# Side-chain preferences of a minibinder against a bacterial RidA protein

A lysine that follows a pair of glycines in a surface loop is the most distinctive residue of this site on the target, a bacterial RidA family protein. The site consists mostly of loops, and the design facing it is a helical minibinder of 80 residues. All structures and binding changes described here come from computation, not experiment.

Target sequence: MARRSIDIEGFEHSNPIPAATRVGPLVMSSITPPFNPGGRSVPDTLEEQIDNLFTHVGKMLEAAGASWDHMAKMTFYVTDPVASRNALNGPWERFFPDPQSRPARHNLQVPDTGGKVLISCTFVAYVED

Starting binder sequence: GKEERVEELLEALDDEEKAAELVEELYEDTDGDLDSLKDFLREAFKELLEEADDYTDEEVDELVDDIVDDFKSWLYMMNQ

Here is the predicted structure of the unmutated complex.
């Protein structure tokens, strides 16, 4: 199985890391930020930032040859764990509507570093075949 | 120099990609220091926008804060 670095437009890290990588059936991301698509701005609300994360993860999955059905786990890095858990539930149920087939999910609190970022994420997906 | 880049930034505010590049260049021109960038932008925007009667002090401060906070978010997220 060859390892393949995956990039999407606008997510060029300063360090030599890709947006995501695929090793055989396994897809793993680096940190995914909540930037508005096509730019470097961050929207003011947690809900808009979450929508941006799901848009970007969807692009990374597609670039990896994967889909939302292959999602195994999403980890969210948040400044406010209670607000983020509550805000995530709507999108979570929309993207993963079958309660018998949902990925693992975890929120980890991180320090506020300034700026506008309230939430970022990483994911692990597994593609059969 | 810096003054020319600030004028270009004001003209490019609706072009996020170009604006982001100019902010990054201005950051480098201000010794790679966010406080210096913020102070420079605040002073330059007040001169250019308030003298044209386009903005109040508060509107300039809000614009500069938004630009710098977006750039700080970019620096944090893309230097992992």
């Amino acid at each position: 199985m060859a390892r393949r670095s995956i990039d999407i437009e606008g997510f060029e890290h300063s360090n030599p890391i890709p947006a995501a990588t695929r090793v055989g059936p396994l897809v793993m991301s680096s940190i995914t930020p909540p930037f508005n698509p096509g730019g470097r701005s961050v929207p003011d609300t947690l809900e808009e930032q979450i929508d941006n994360l799901f848009t970007h993860v969807g692009k990374m999955l597609e670039a990896a040859g994967a889909s939302w059905d292959h999602m195994a786990k999403m980890t969210f890095y948040v400044t406010d764990p209670v607000a983020s858990r509550n805000a995530l539930n709507g999108p979570w149920e929309r993207f993963f509507p079958d309660p018998q087939s949902r990925p693992a999910r975890h929120n980890l609190q991180v320090p506020d570093t300034g700026g506008k970022v309230l939430i970022s994420c990483t994911f692990v997906a597994y593609v059969e075949d | 120099g810096k003054e020319e880049r600030v004028e270009e930034l004001l003209e490019a505010l609706d072009d996020e990609e170009k604006a982001a590049e100019l902010v990054e260049e201005l950051y480098e021109d201000t010794d790679g220091d966010l406080d210096s960038l913020k102070d420079f932008l605040r002073e330059a925007f007040k001169e250019l926008l308030e003298e044209a009667d386009d903005y109040t002090d508060e509107e300039v401060d809000e614009l500069v804060d938004d630009i710098v906070d977006d750039f700080k978010s970019w620096l944090y997220m893309m230097n992992q």

The lysine, target Lys116, forms salt bridges with Asp66 and Asp70 on binder helix 4. Further along that helix, Trp74, Met77 and Met78 gather around target Phe35, while binder helix 2 meets the target loop containing Gly39, Arg40 and Ser41. Every mutation is in the binder. Each variant is built on and compared with the reference, meaning the best design so far.

## D66W

D66W is predicted to diminish binding greatly. Binder Asp66 pairs with target Lys116, although it also lies near the like charge of target Asp44. Tryptophan removes the charge and adds bulk, either of which could be responsible, but the variant cannot be placed reliably on the target. The starting design remains the reference.

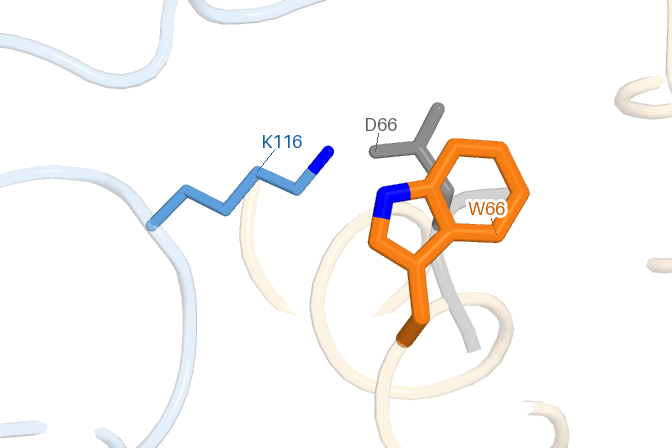
D66W is shown beside target Lys116, with the old side chain in gray, the new one in orange and the target in blue. Here and below, any dashes link polar atoms that lie close in one sampled model; the text goes by what most predictions agree on, which may be fewer bonds.

## W74V

Computed binding goes down with W74V, so the tryptophan stays. Binder Trp74 rests against target Phe35 and Arg40, whereas valine reaches only Phe35. Contacts along helix 2 also rearrange, and binder Asp66 loses its salt bridge. A broad indole ring probably spans this surface better than a short, branched side chain.

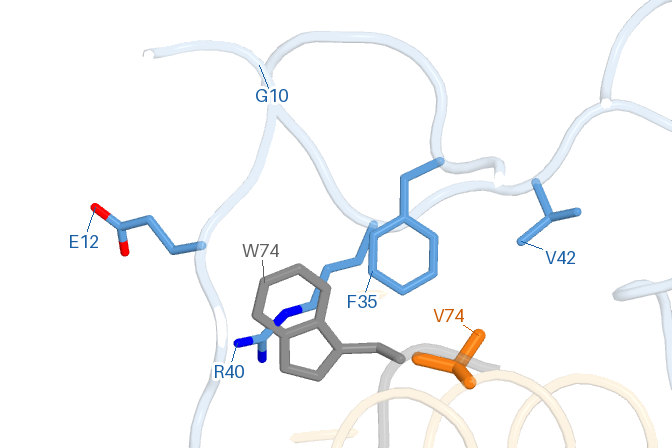
W74V is shown with target residues including Phe35, Arg40 and Val42.

## E16N+K72L+W74R

The variant E16N+K72L+W74R is predicted to bind far worse and is dropped. In the reference, binder Glu16 hydrogen-bonds to target Ser41, and binder Lys72 lies against target Gly114 and Gly115. Arginine at position 74 would put a positive charge near target Arg40, a plausible source of repulsion. However, the modelled complex is uncertain, and the mutations cannot be judged separately.

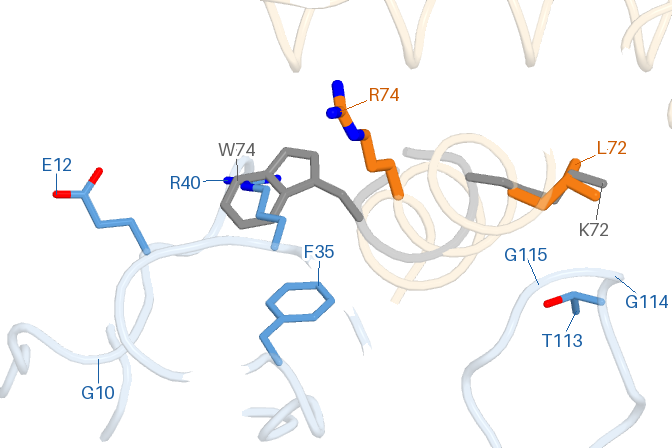
K72L and W74R appear with target residues including Phe35, Arg40, Gly114 and Gly115.

## D66A+Y76T+M78F

With D66A+Y76T+M78F, computed binding falls sharply, and the reference is unchanged. Alanine cannot form the salt bridge to target Lys116, and threonine replaces a ring that touches target Thr113. Phenylalanine puts a rigid ring where flexible binder Met78 fits among target Phe11, Glu12, His13 and Phe35. Any of these changes might contribute, and no dependable binding geometry emerges to distinguish them.

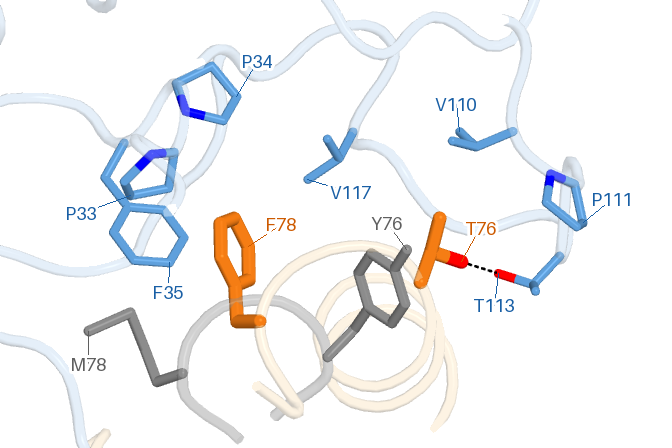
M78F and Y76T are drawn with target residues including Pro33, Phe35 and Thr113.

## A20W+D66W+N79T

A20W+D66W+N79T is predicted to diminish binding severely and is discarded. In the reference, binder Ala20 touches target Arg40, and binder Asn79 makes a backbone hydrogen bond with target Asn15. The variant's own contacts cannot be assigned with confidence. Because D66W alone already causes a large predicted loss, the result says little about the other mutations.

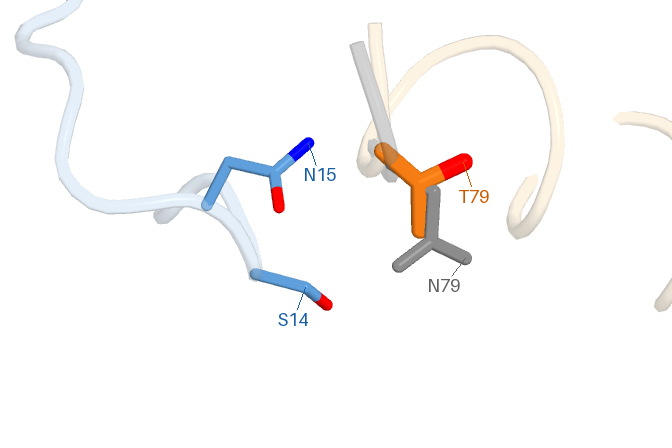
N79T is shown beside target Ser14 and Asn15.

## E17L+D69K+M77Y

E17L+D69K+M77Y is predicted to boost binding and becomes the reference. On helix 2, Glu17 has no consistent partner, but Leu17 settles against target Gly38 and Gly39. Binder Lys69 touches target Lys116, as the aspartate does, despite the reversed charge. Binder Tyr77 keeps the methionine's contacts with target Ile31, Pro33, Val117 and Ser120, although both it and Met78 lose contact with target Phe35.

Leucine may help by covering the exposed glycine backbone, and tyrosine may suit a largely nonpolar patch bordered by serine. No variant isolates any of these mutations, so the credit belongs to the set.

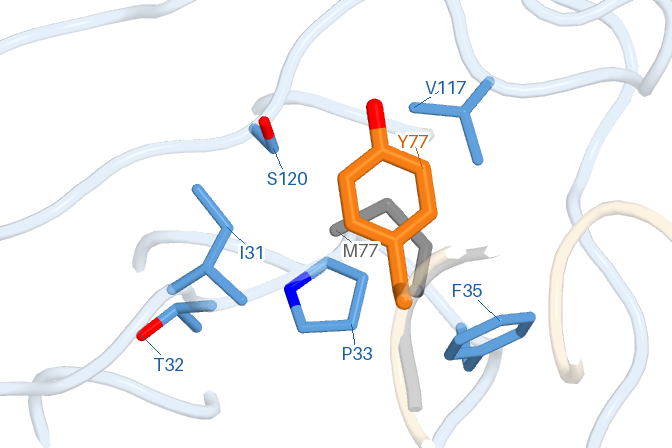
M77Y is shown among target residues including Ile31, Pro33, Val117 and Ser120.

## E16I

Computed binding drops steeply with E16I, which is not retained. In the reference, binder Glu16 lies against target Gly39 and Ser41 and hydrogen-bonds to Ser41 and the Arg40 backbone. Isoleucine only grazes this loop, and neighbouring binder Leu17 loses contact with target Gly39. The loop appears to need a hydrogen-bond acceptor here, which a hydrocarbon side chain cannot supply.

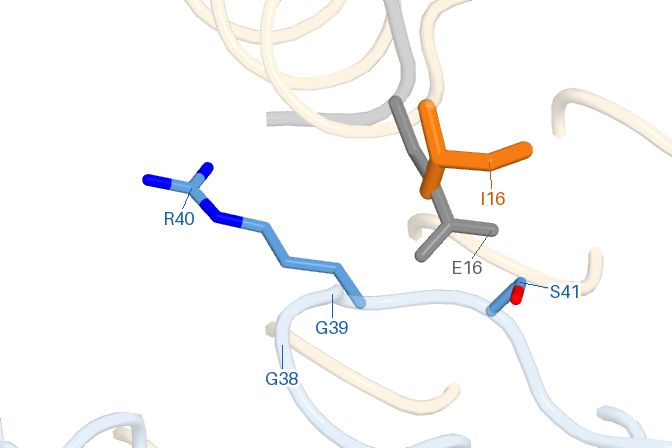
E16I is drawn beside target Gly38, Gly39, Arg40 and Ser41.

## D66E+K72G+Q80M

The variant D66E+K72G+Q80M is predicted to bind much worse and is set aside. The original residues meet target Lys116, Gly114 and Asn15, respectively, but the new complex is too uncertain to interpret. Glutamate preserves the charge at position 66 while extending its reach, glycine may loosen helix 4, and methionine makes the terminus less polar. Their separate effects are unknown.

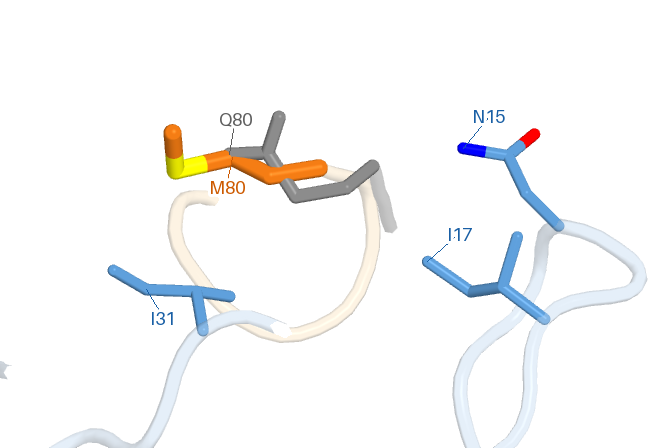
Q80M appears with target Asn15, Ile17 and Ile31.

## D70H

D70H is predicted to diminish binding greatly, so the aspartate is kept. Binder Asp70 links separate target loops: it touches Ser41 and hydrogen-bonds to the Val42 backbone on one side, and forms a salt bridge with Lys116 on the other. With histidine, no reliable complex is found. A larger, mostly neutral ring probably cannot satisfy both loops as the compact carboxylate does.

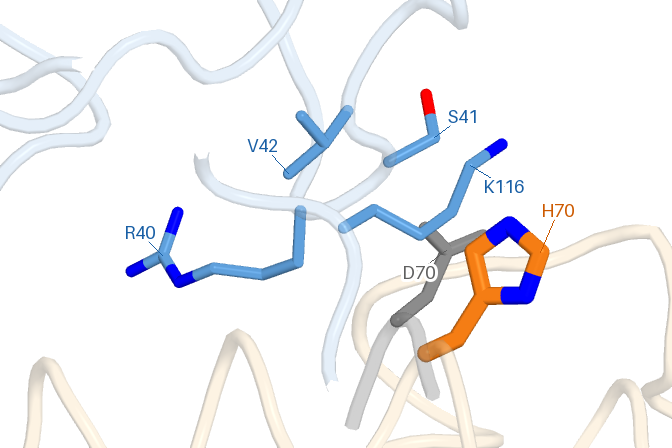
D70H is shown with target Arg40, Ser41, Val42 and Lys116.

## K69H

The K69H variant is predicted to bind worse, and Lys69 stays. Both side chains lie against target Lys116 from helix 4. Farther away, binder Asn79 loses its backbone hydrogen bond with target Asn15, but the local contacts offer no clear explanation for the decline.

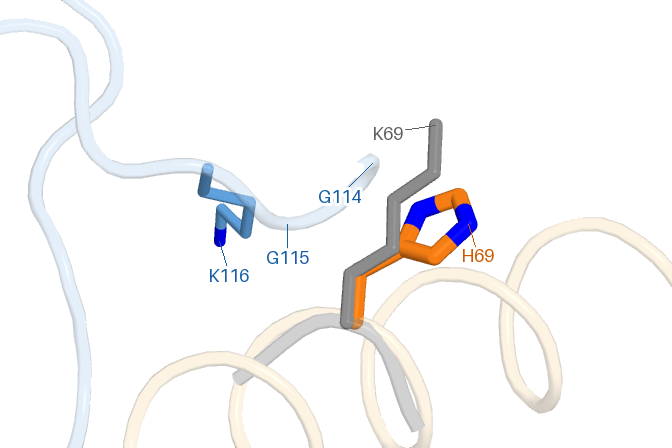
K69H is drawn beside target Gly114, Gly115 and Lys116.

## L17M+A20L+D70N

Computed binding goes down with L17M+A20L+D70N, leaving the reference as it is. Binder Met17 touches target Arg40 instead of the glycines, and Leu20 keeps the alanine's contact with that arginine. Binder Asn70 preserves the hydrogen bond to target Val42 but gives up the salt bridge to Lys116. The salt bridge between binder Glu24 and target Arg40 also disappears. Lost charge pairing is a plausible cause, although no single mutation can be blamed.

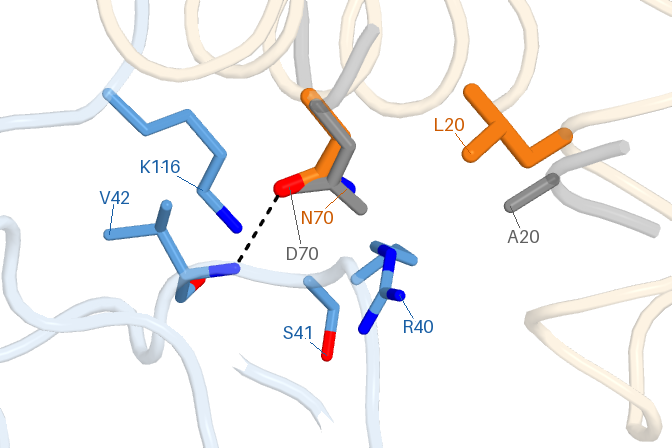
D70N and A20L appear with target Arg40, Ser41, Val42 and Lys116.

## K72I

K72I leaves predicted binding essentially unchanged and is not carried forward. Binder Lys72 touches target Gly114, and isoleucine reaches Gly115 as well. Elsewhere, binder Leu17 gains contact with target Arg40 and binder Met78 with target Phe35, while the Asn79 hydrogen bond to target Asn15 is lost. The charge at position 72 seems dispensable, and added contacts evidently need not improve a design.

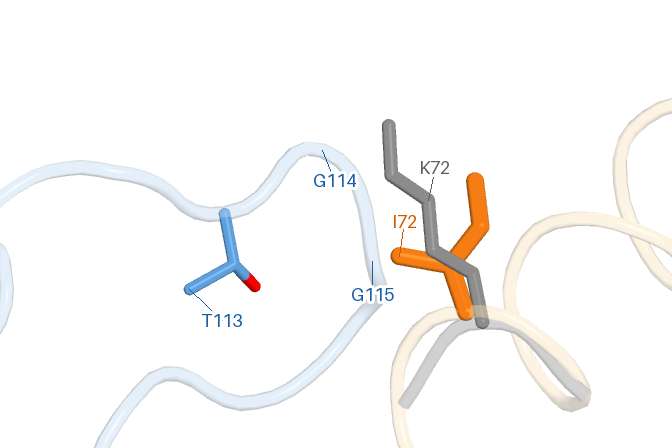
K72I is shown beside target Thr113, Gly114 and Gly115.

## D70F

With D70F, the binder is predicted to bind far worse, and the mutation is rejected. The variant has no trustworthy placement on the target. A phenyl ring can neither accept the hydrogen bond from target Val42 nor pair with the charge of Lys116. Together with the histidine and asparagine variants, this suggests that position 70 needs a small acidic side chain.

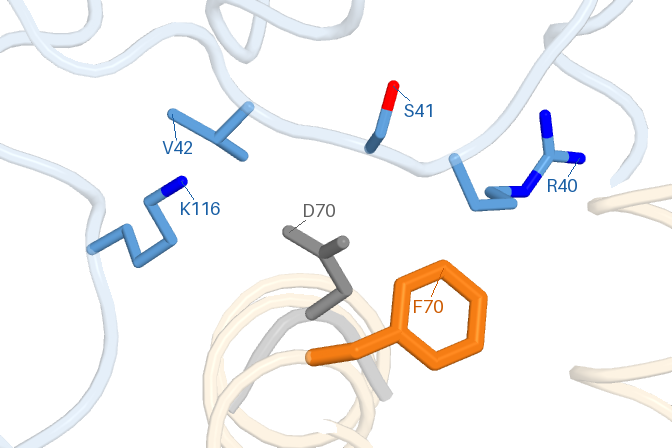
D70F is drawn with target Arg40, Ser41, Val42 and Lys116.

## E16D

E16D is predicted to boost binding greatly and is adopted into the reference. Binder Asp16 keeps the glutamate's contacts with target Gly39, Arg40 and Ser41 and adds a hydrogen bond to the Ser41 backbone. Next to it, binder Leu17 exchanges contact with target Gly39 for contact with Arg40. Aspartate is shorter by one methylene group, which probably seats the same charge more snugly against the loop's backbone amides, with less flexibility to lose on binding.

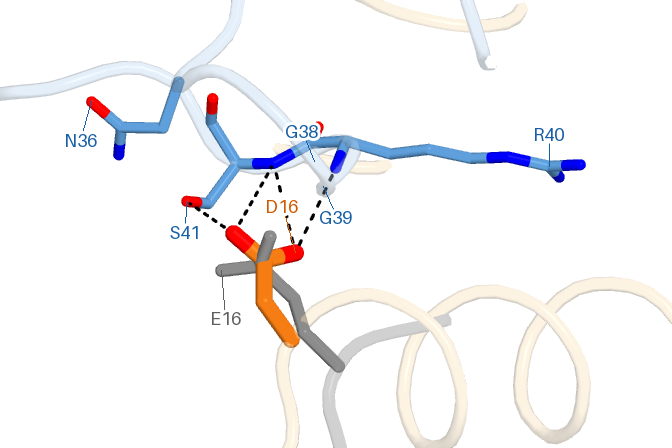
E16D is shown with target Asn36, Gly38, Gly39, Arg40 and Ser41.

## N79K

Computed binding goes up with N79K, and this variant becomes the reference. Before the mutation, binder Asn79, at the end of helix 4, touches and hydrogen-bonds to target Ser14. Lysine only brushes that serine. Binder Met78 also loses a hydrogen bond with it, although their backbone-to-backbone bond persists. These losses do not explain the gain. Lysine may favor the helix end or temper the binder's net negative charge, but both ideas are conjecture.

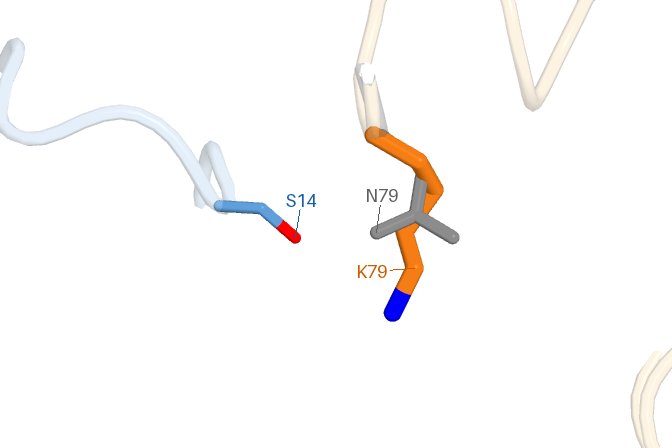
N79K appears beside target Ser14.

## D66L

D66L is predicted to diminish binding, so Asp66 remains. Leucine still touches target Lys116 but cannot form the salt bridge, and binder Asp70 loses its close packing against the same lysine. The attraction to target Lys116 apparently outweighs any repulsion from target Asp44, a reading that also fits the D66W result.

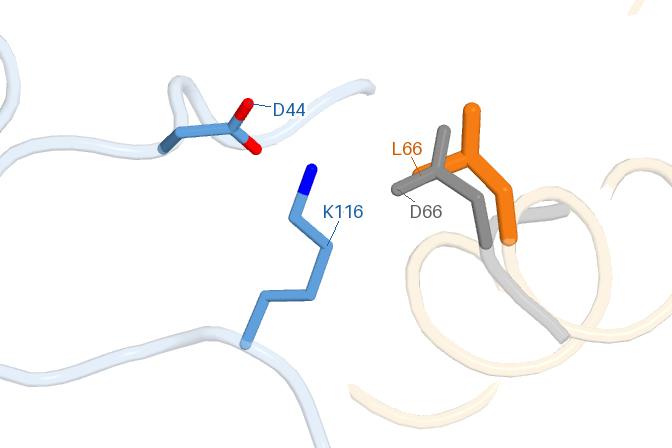
D66L is drawn with target Asp44 and Lys116.

## A20Q+K72F+W74E

Computed binding falls heavily with A20Q+K72F+W74E, and the reference stands. The mutations replace side chains that touch target Arg40, Gly114 and Phe35, and the resulting arrangement is uncertain. Glutamate at position 74 could in principle pair with target Arg40, but it offers little to the ring of Phe35. W74V makes loss of the tryptophan a reasonable suspect, without excluding the other mutations.

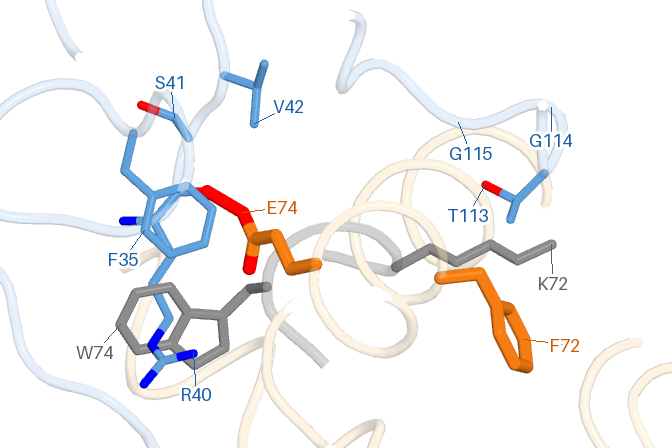
W74E and K72F are shown with target residues including Phe35, Arg40 and Gly114.

## E16D+E17L+D69K+M77Y+N79K

The best design overall carries E16D+E17L+D69K+M77Y+N79K. It is predicted to bind far better than the starting design, and its interface is modelled with confidence.

Final binder sequence: GKEERVEELLEALDDDLKAAELVEELYEDTDGDLDSLKDFLREAFKELLEEADDYTDEEVDELVDDIVKDFKSWLYYMKQ

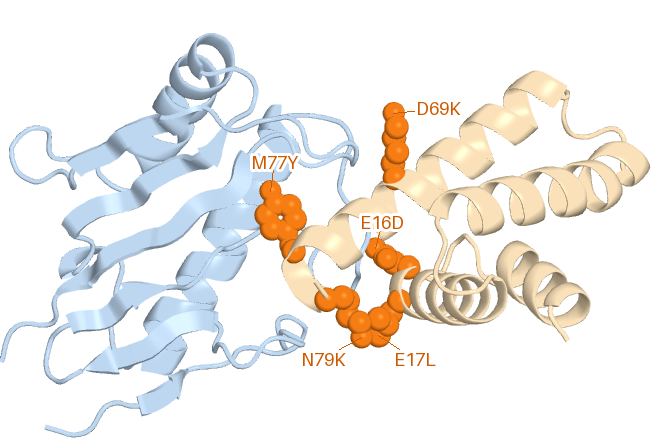
The whole final complex is shown with the target in pale blue, the binder in pale orange and the side chains that differ from the start as orange spheres.

## What the target wants from a binder

The predictions favor short acidic side chains at binder positions 16, 66 and 70. Asp16 hydrogen-bonds to the target loop at Arg40 and Ser41, Asp66 pairs with target Lys116, and Asp70 connects that lysine to the target Val42 backbone. Length appears to matter as well as charge, since aspartate far outperforms glutamate at position 16.

Around target Phe35, the predictions favor large, mostly nonpolar side chains. In the final model, binder Trp74, Tyr77 and Met78 all touch this ring, with Tyr77 extending over target Ile31, Pro33 and Val117. On helix 2, Leu17 and Ala20 lie against target Arg40 while Glu24 pairs with its charge. Support for Leu17, Lys69 and Tyr77 is largely joint, although lysine does better than histidine at position 69. Lysine is also preferred to asparagine at position 79, and position 72 tolerates isoleucine.

The predictions argue against hydrophobic replacements for the acids at positions 16, 66 and 70, against histidine at 70, and against shrinking Trp74. They favor keeping compact carboxylates against the target's loop backbone and lysine, with broad nonpolar coverage of its phenylalanine.